A methionine sits on a helix of the bacterial response regulator DivK, with a second methionine one turn before it and a run of arginines after it. This stretch and two neighbouring loops form the target site for a 66-residue minibinder.

Target sequence: MAKILIVEDNDMNLDMLSRRLQRKGYETASARDGQAGVEQALSDKPDLILMDMSLPVIDGWEATRQIKANPDTKTIPVVALTAHAMQSDRDKAMEAGCDEFYTKPIELPGLLEIIKKLLDG

Starting binder: QRRADRAYRIAEELMYEYAGDDPFFQRRFRYLERLYRNGEYDEFFEFIKGFIDAIIEEIEEELANQ

The predicted pose of the binder on its target:
């Protein structure tokens, strides 16, 4: 069973996405800020990370850079979840080392396709 | 706003017909209601999409298991 770490600061959004993924057969772990996300990537060794980029304090871009800089976690695929679909957001995702970019609001079938692609690769 | 009113009515009907006894959806519906009543429409529209879709996904899953 693949484990997905969800990094999101809003409990209601986090719990909703977690339930939807669990019902699709994934195990989920949760982190409520970027630093917790980095720490749980190390401790939980998830198969994939969904990183909300709109995090307070340490944003998701910085958290992603830290994950990708660490040999113990750099191979974990990171999907950027952003509210913005601008080309600059895609450029920021590439610069941070994200493996994929996804625009909110989440259409679960499309997100699942990305997750399956990254887990198979 | 009129779009928010229509969306809220849809979510309310789905809650009543399908998810009314589920504490998970009850808690999220109360959050959605608070966003709506407070006029926090940007977050309301972001959340309601996932809320409605989650209920529909569970209905579809139940039908597939029959």
């Amino acid at each position: 069973m693949a484990k997905i770490l969800i990094v999101e600061d809003n409990d209601m959004n986090l719990d909703m996405l977690s339930r939807r993924l669990q019902r699709k057969g994934y195990e989920t772990a949760s982190a409520r800020d970027g630093q917790a996300g980095v720490e749980q990537a190390l401790s939980d060794k998830p198969d994939l990370i969904l990183m909300d980029m709109s995090l307070p304090v340490i944003d998701g871009w910085e958290a992603t850079r830290q994950i990708k800089a660490n040999p113990d976690t750099k191979t974990i695929p990171v999907v950027a979840l952003t509210a913005h679909a601008m080309q600059s957001d895609r450029d920021k995702a590439m610069e941070a080392g994200c493996d994929e970019f996804y625009t909110k609001p989440i259409e679960l079938p499309g997100l699942l396709e990305i997750i399956k692609k990254l887990l198979d690769g | 706003q009129r779009r928010a009113d229509r969306a809220y009515r849809i979510a309310e009907e789905l809650m009543y017909e399908y998810a009314g006894d589920d504490p998970f959806f009850q808690r999220r519906f109360r959050y959605l209601e608070r966003l709506y009543r407070n006029g926090e429409y940007d977050e309301f529209f972001e959340f309601i999409k996932g809320f409605i879709d989650a209920i529909i996904e569970e209905i579809e899953e139940e039908l597939a298991n029959q």

All structures and binding outcomes here are computational predictions, and none comes from an experiment.

At the start, the binder's Phe24, Arg28, Tyr31 and Phe47 gather around the target's Met12 and Met16, while its Asp22, Glu57, Glu58 and Glu61 pair with the target's Arg19, Arg20 and Arg23. Each trial alters the parent, meaning the best design so far. Changed residues always belong to the binder.

With Lys49Val and Glu61Ile, would the binder be predicted to hold the target more firmly? No, less firmly, so the parent stays. On helix 3, Val49 keeps the contact with the target's Pro105 and Ile61 lies against Arg23, but the salt bridges to Glu107 and Arg23 disappear. Losing either charge pair could explain the drop.

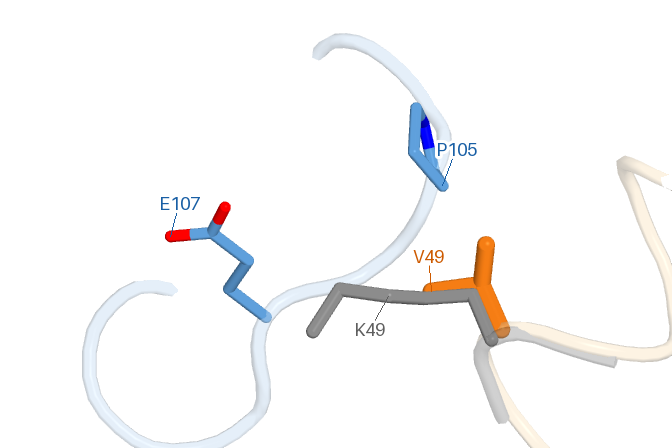
Lys49Val beside the target's Pro105 and Glu107, with the old side chain gray, the new one orange and target residues blue. Throughout, dashed lines are the polar contacts of just the one model drawn; only those that persist from model to model count as bonds in the text.

Should the pair Arg27Lys and Gly50Glu be avoided? No, it boosts predicted binding and makes the new parent. Lys27, on helix 2, rests on the target's Met12 as arginine did. Gly50, on helix 3, hardly reached the target, whereas glutamate forms a salt bridge with Arg20 and meets Ile106, hydrogen bonding to its backbone. These additions plausibly outweigh a few contacts lost elsewhere, though neither change is tested alone.

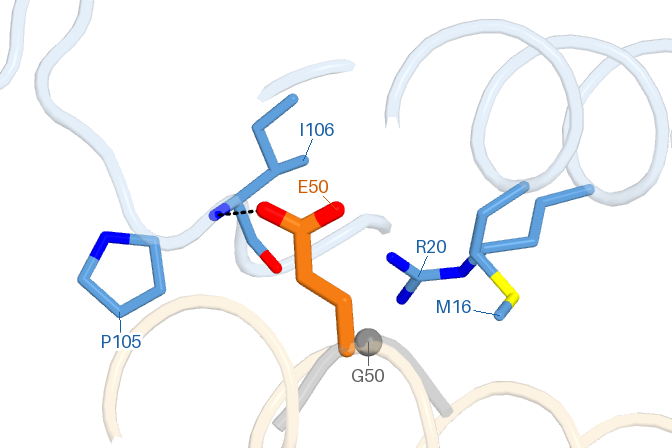
Gly50Glu with the target's Met16, Arg20, Pro105 and Ile106.

Following Gln26Arg, how does the binder compare with the parent? It is predicted to bind comparably, and the change is dropped. Neither side chain at this helix 2 position makes a lasting contact with the target.

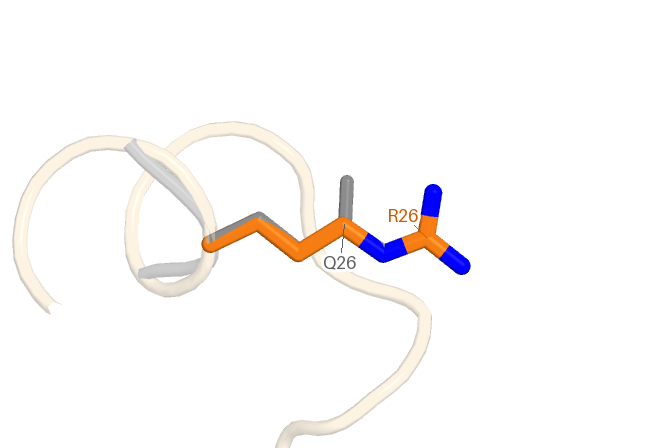
Gln26Arg, with no target residue near enough to draw.

If the Tyr8Leu variant were built, would it beat the parent? Most likely yes, by prediction, and it becomes the parent. Position 8, on helix 1, has no stable target contact before or after, so the interface does not explain the gain.

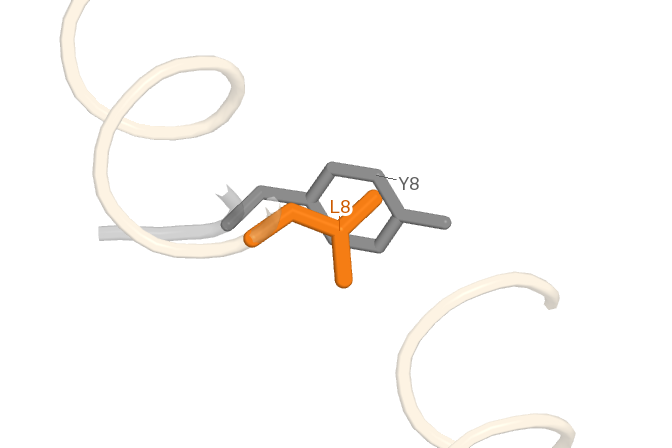
Tyr8Leu, with no target residue close by.

Is Phe24Asp favourable or unfavourable for predicted binding? Strongly unfavourable, and it is discarded. On helix 2, the phenylalanine covers the target's Asp15, Met16 and Arg19; with aspartate, no reliable bound arrangement emerges. A short, charged group is probably a poor cover for methionine and may repel Asp15.

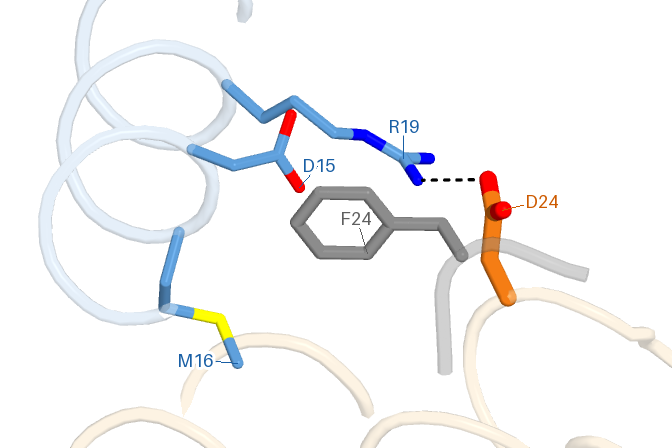
Phe24Asp with the target's Asp15, Met16 and Arg19.

True or false: Asp22Gly with Glu57Asp alters predicted binding very little. False; it deteriorates sharply, and the parent stands. Glycine in the binder's loop gives up the salt bridge to the target's Arg19. On helix 3, the shorter Asp57 still pairs with Arg20 but no longer touches Leu108, and the binder's Glu50 loses its backbone hydrogen bond. Either change could be responsible.

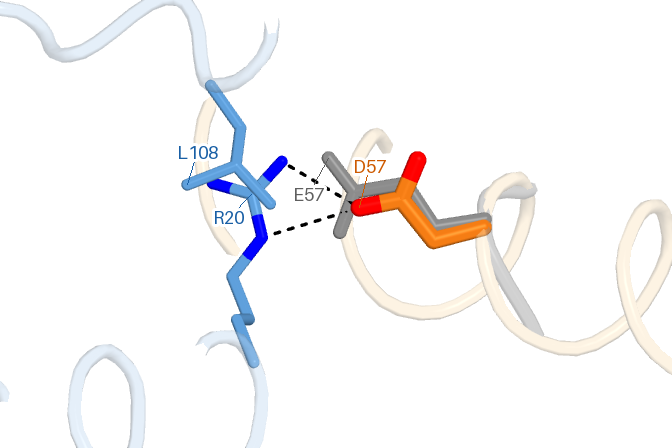
Glu57Asp with the target's Arg20 and Leu108.

Would Glu46Leu and Glu57Gln give a firmer predicted grip? No, a weaker one, so neither is kept. Leu46, on helix 3, still lies against the target's Lys104 and Pro105 but cannot form the salt bridge to Lys104. Gln57 trades its Arg20 salt bridge for hydrogen bonds and leaves Leu108 for Lys24. The neutral contacts apparently fail to replace what is lost.

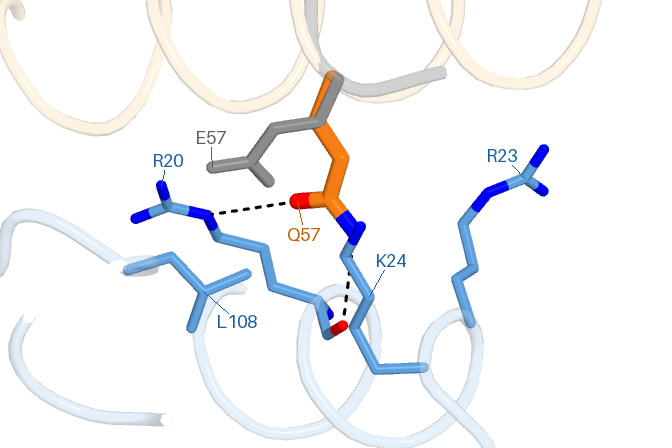
Glu57Gln with the target's Arg20, Arg23, Lys24 and Leu108.

Should Tyr31Thr with Glu58Lys be avoided? Yes, predicted binding drops steeply, and the parent remains. Tyr31, on helix 2, hydrogen bonded to the target's Asn10 and leaned on Met12, while Glu58, on helix 3, bridged Arg19 and Arg23. The variant has no trustworthy modelled placement. Threonine may be too short, and lysine may be repelled by the arginines.

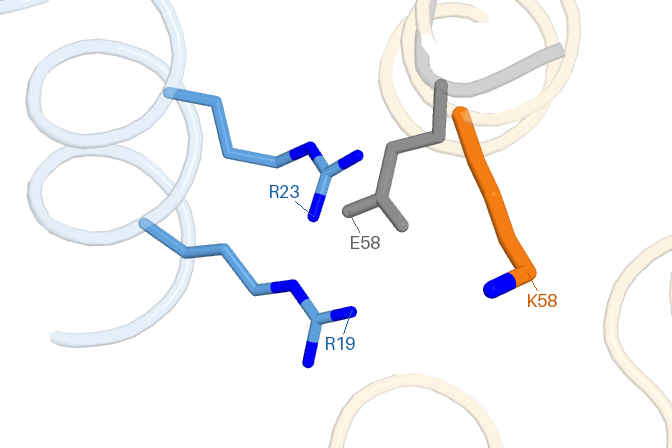
Glu58Lys, laid onto the earlier design's pose, with the target's Arg19 and Arg23.

After Phe24His and Glu58Leu, how does the binder compare with the parent? It is predicted to bind far worse and is set aside. His24 retains only the target's Arg19, letting go of Asp15 and Met16. Leu58 touches Arg23 but forms neither salt bridge, and the binder's Asp22 and Phe51 also lose contacts. Both nonpolar packing and charge pairing suffer, so the blame cannot be divided.

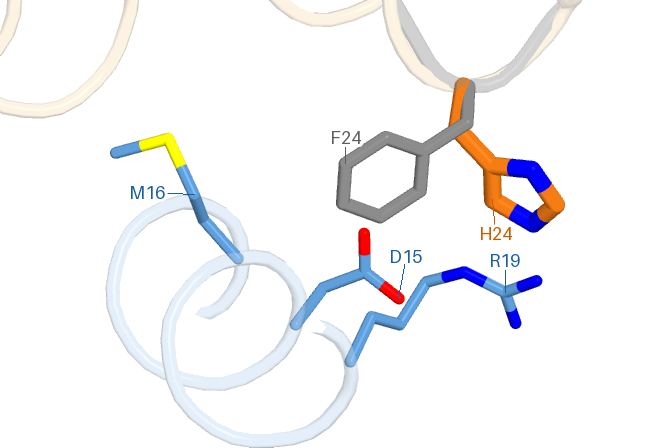
Phe24His with the target's Asp15, Met16 and Arg19.

Would an Asp22Gln variant outperform the parent? Probably not; they are predicted to be even, and Asp22 stays. A hydrogen bond to the target's Arg19 replaces the salt bridge, suggesting that a polar partner is enough at this loop position.

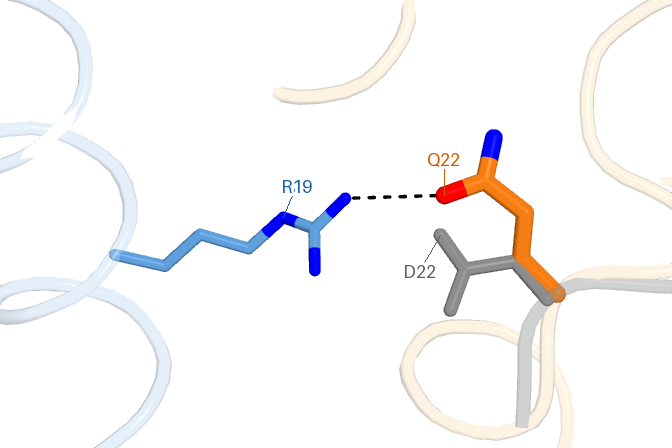
Asp22Gln with the target's Arg19.

Are Phe24Tyr and Asp53Asn together favourable or unfavourable? Markedly unfavourable in the prediction, so both are left behind. Tyr24 keeps the target's Met16 and Arg19 but loses Asp15. On helix 3, Asp53 only grazed the target, while Asn53 hydrogen bonds to the Ile106 backbone. The added hydroxyl may fit badly, but these modest shifts do not explain so large a fall.

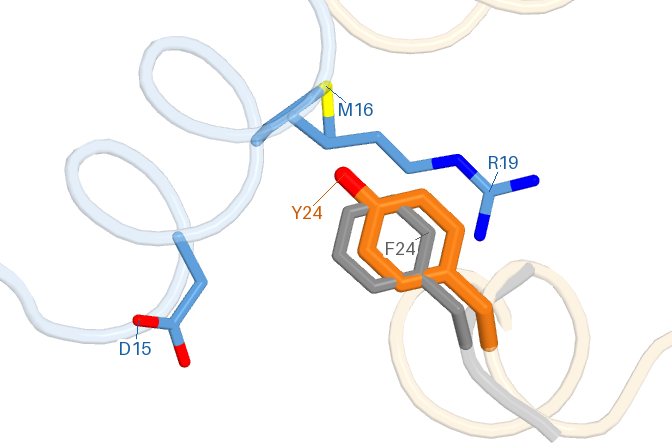
Phe24Tyr with the target's Asp15, Met16 and Arg19.

True or false: Gln1His with Arg28His makes little difference to predicted binding. False; it improves, giving a new parent. Position 1 has no lasting target contact either way. On helix 2, His28 lies against the target's Met12, Asp15 and Met16, and the binder's Lys27 takes over the Asp15 salt bridge from Arg28. A compact ring may suit the methionines, though its effect is not isolated.

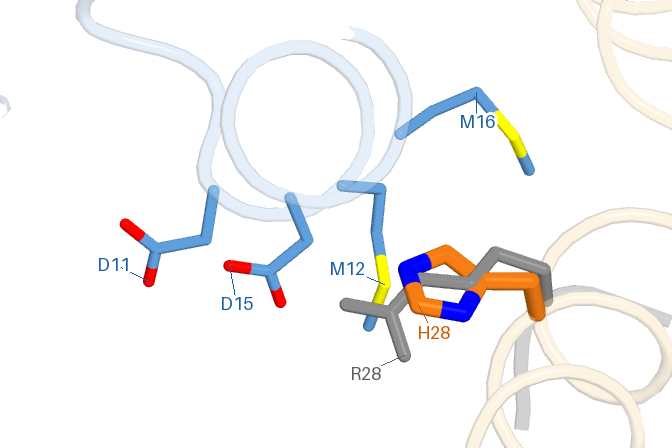
Arg28His with the target's Asp11, Met12, Asp15 and Met16.

With Asn38Glu, is the binder expected to hold on more tightly? No, about as tightly as before, so Asn38 remains. Neither residue at this helix 2 position engages the target steadily.

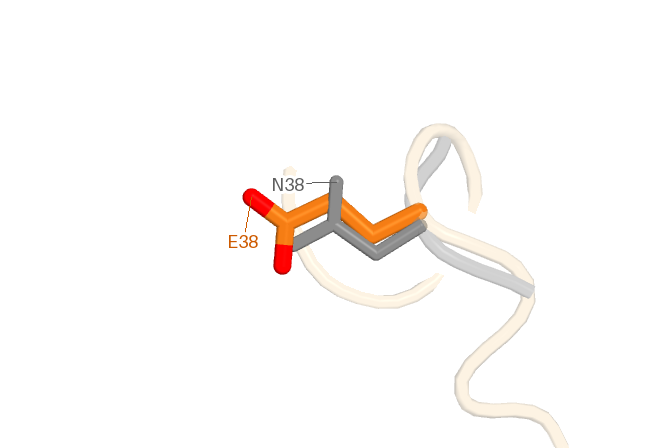
Asn38Glu, with no target residue in range.

Should Glu46Thr with Ile59Ala be avoided? No, predicted binding rises, and this becomes the parent. Glu46 has by now lost its Lys104 salt bridge, and threonine preserves the remaining contact with the target's Pro105. Position 59, on helix 3, makes no regular contact in either form. The binder's Lys49 and Glu50 now also meet Pro105, although Glu50 releases Arg20, and Glu43 switches from the target's Asn10 to Asn13. A closer fit around the proline may help, but neither change can be credited alone.

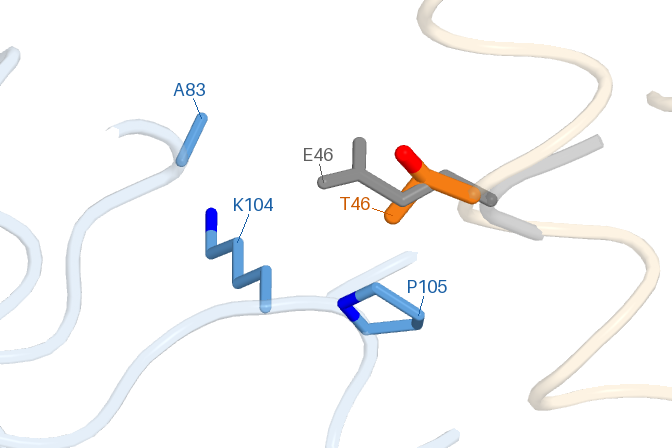
Glu46Thr with the target's Ala83, Lys104 and Pro105.

How does the Ile56Leu variant compare with the parent? Its predicted binding is similar, and it is not adopted. The swap exchanges similar side chains at a helix 3 position without persistent target contacts.

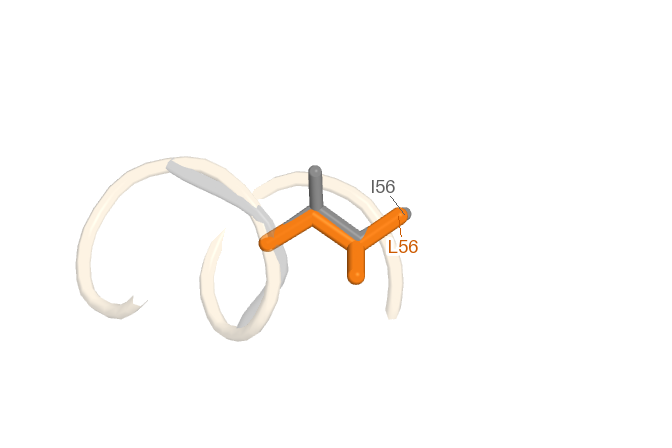
Ile56Leu, with no target residue nearby.

Would a variant with Phe24Met and Glu61Met beat the parent? Probably not; it is predicted to fall short, and the parent holds. Met24 reaches the target's Arg19 but neither Asp15 nor Met16. Met61 touches Arg23 yet forfeits salt bridges to Arg23 and Lys24. Nonpolar character alone seems insufficient at one or both positions.

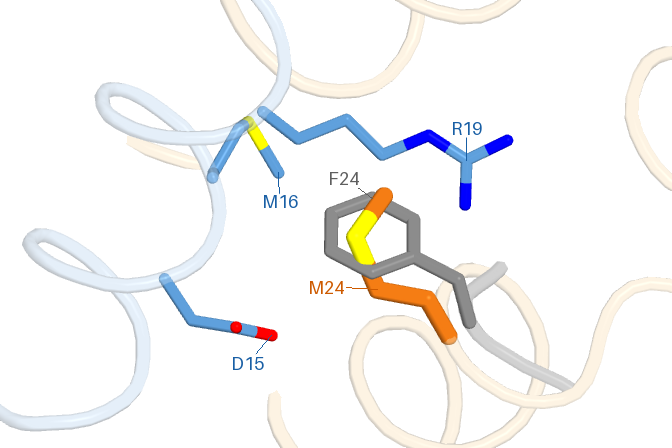
Phe24Met with the target's Asp15, Met16 and Arg19.

Is Glu58Arg favourable or unfavourable for predicted binding? Unfavourable, so Glu58 stays. Arginine still rests against the target's Arg23, but loses both salt bridges and puts a positive charge near Arg19. This single change supports the inference that position 58 needs a negative charge.

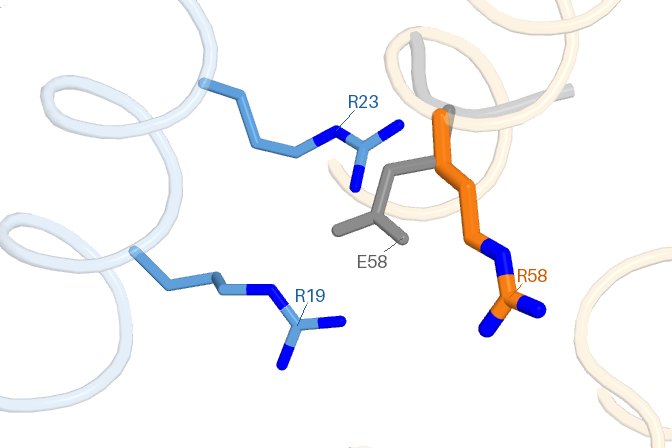
Glu58Arg with the target's Arg19 and Arg23.

The best design carries Gln1His, Tyr8Leu, Arg27Lys, Arg28His, Glu46Thr, Gly50Glu and Ile59Ala, and is predicted to bind far better than the starting one.

Final binder: HRRADRALRIAEELMYEYAGDDPFFQKHFRYLERLYRNGEYDEFFTFIKEFIDAIIEEAEEELANQ

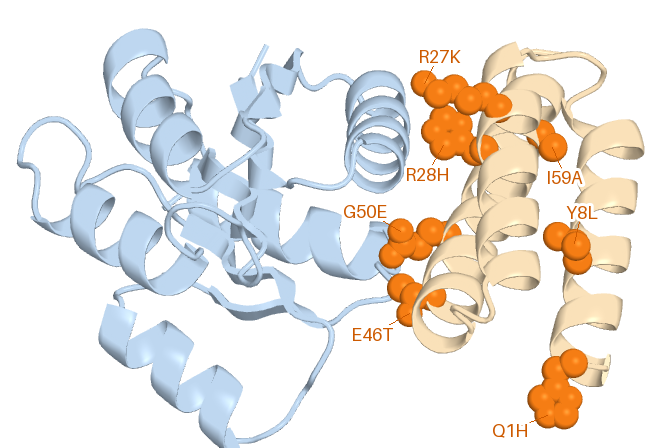
The final complex, with the target pale blue, the binder pale orange and side chains that differ from the start as orange spheres.

The predictions favour rings over the target's Met12 and Met16, supplied by the binder's Phe24, His28, Tyr31, Phe47 and Phe51, with Lys27 alongside to pair with the target's Asp15. Every variant replacing Phe24 fares worse, even with tyrosine, although only aspartate is tested alone.

They also favour glutamates at binder positions 57, 58 and 61, facing the target's Arg19, Arg20, Arg23 and Lys24. The evidence is clearest at 58, while position 22 accepts either aspartate or glutamine. Along the target's Pro105 and Ile106, the preferred design has a small threonine at 46 and a glutamate at 50 that reaches the backbone. Leucine at 8 helps for reasons the contacts do not reveal. By these predictions, a binder should avoid uncovering Met16, shortening or neutralising the glutamates that face the arginines, and placing a positive charge at 58.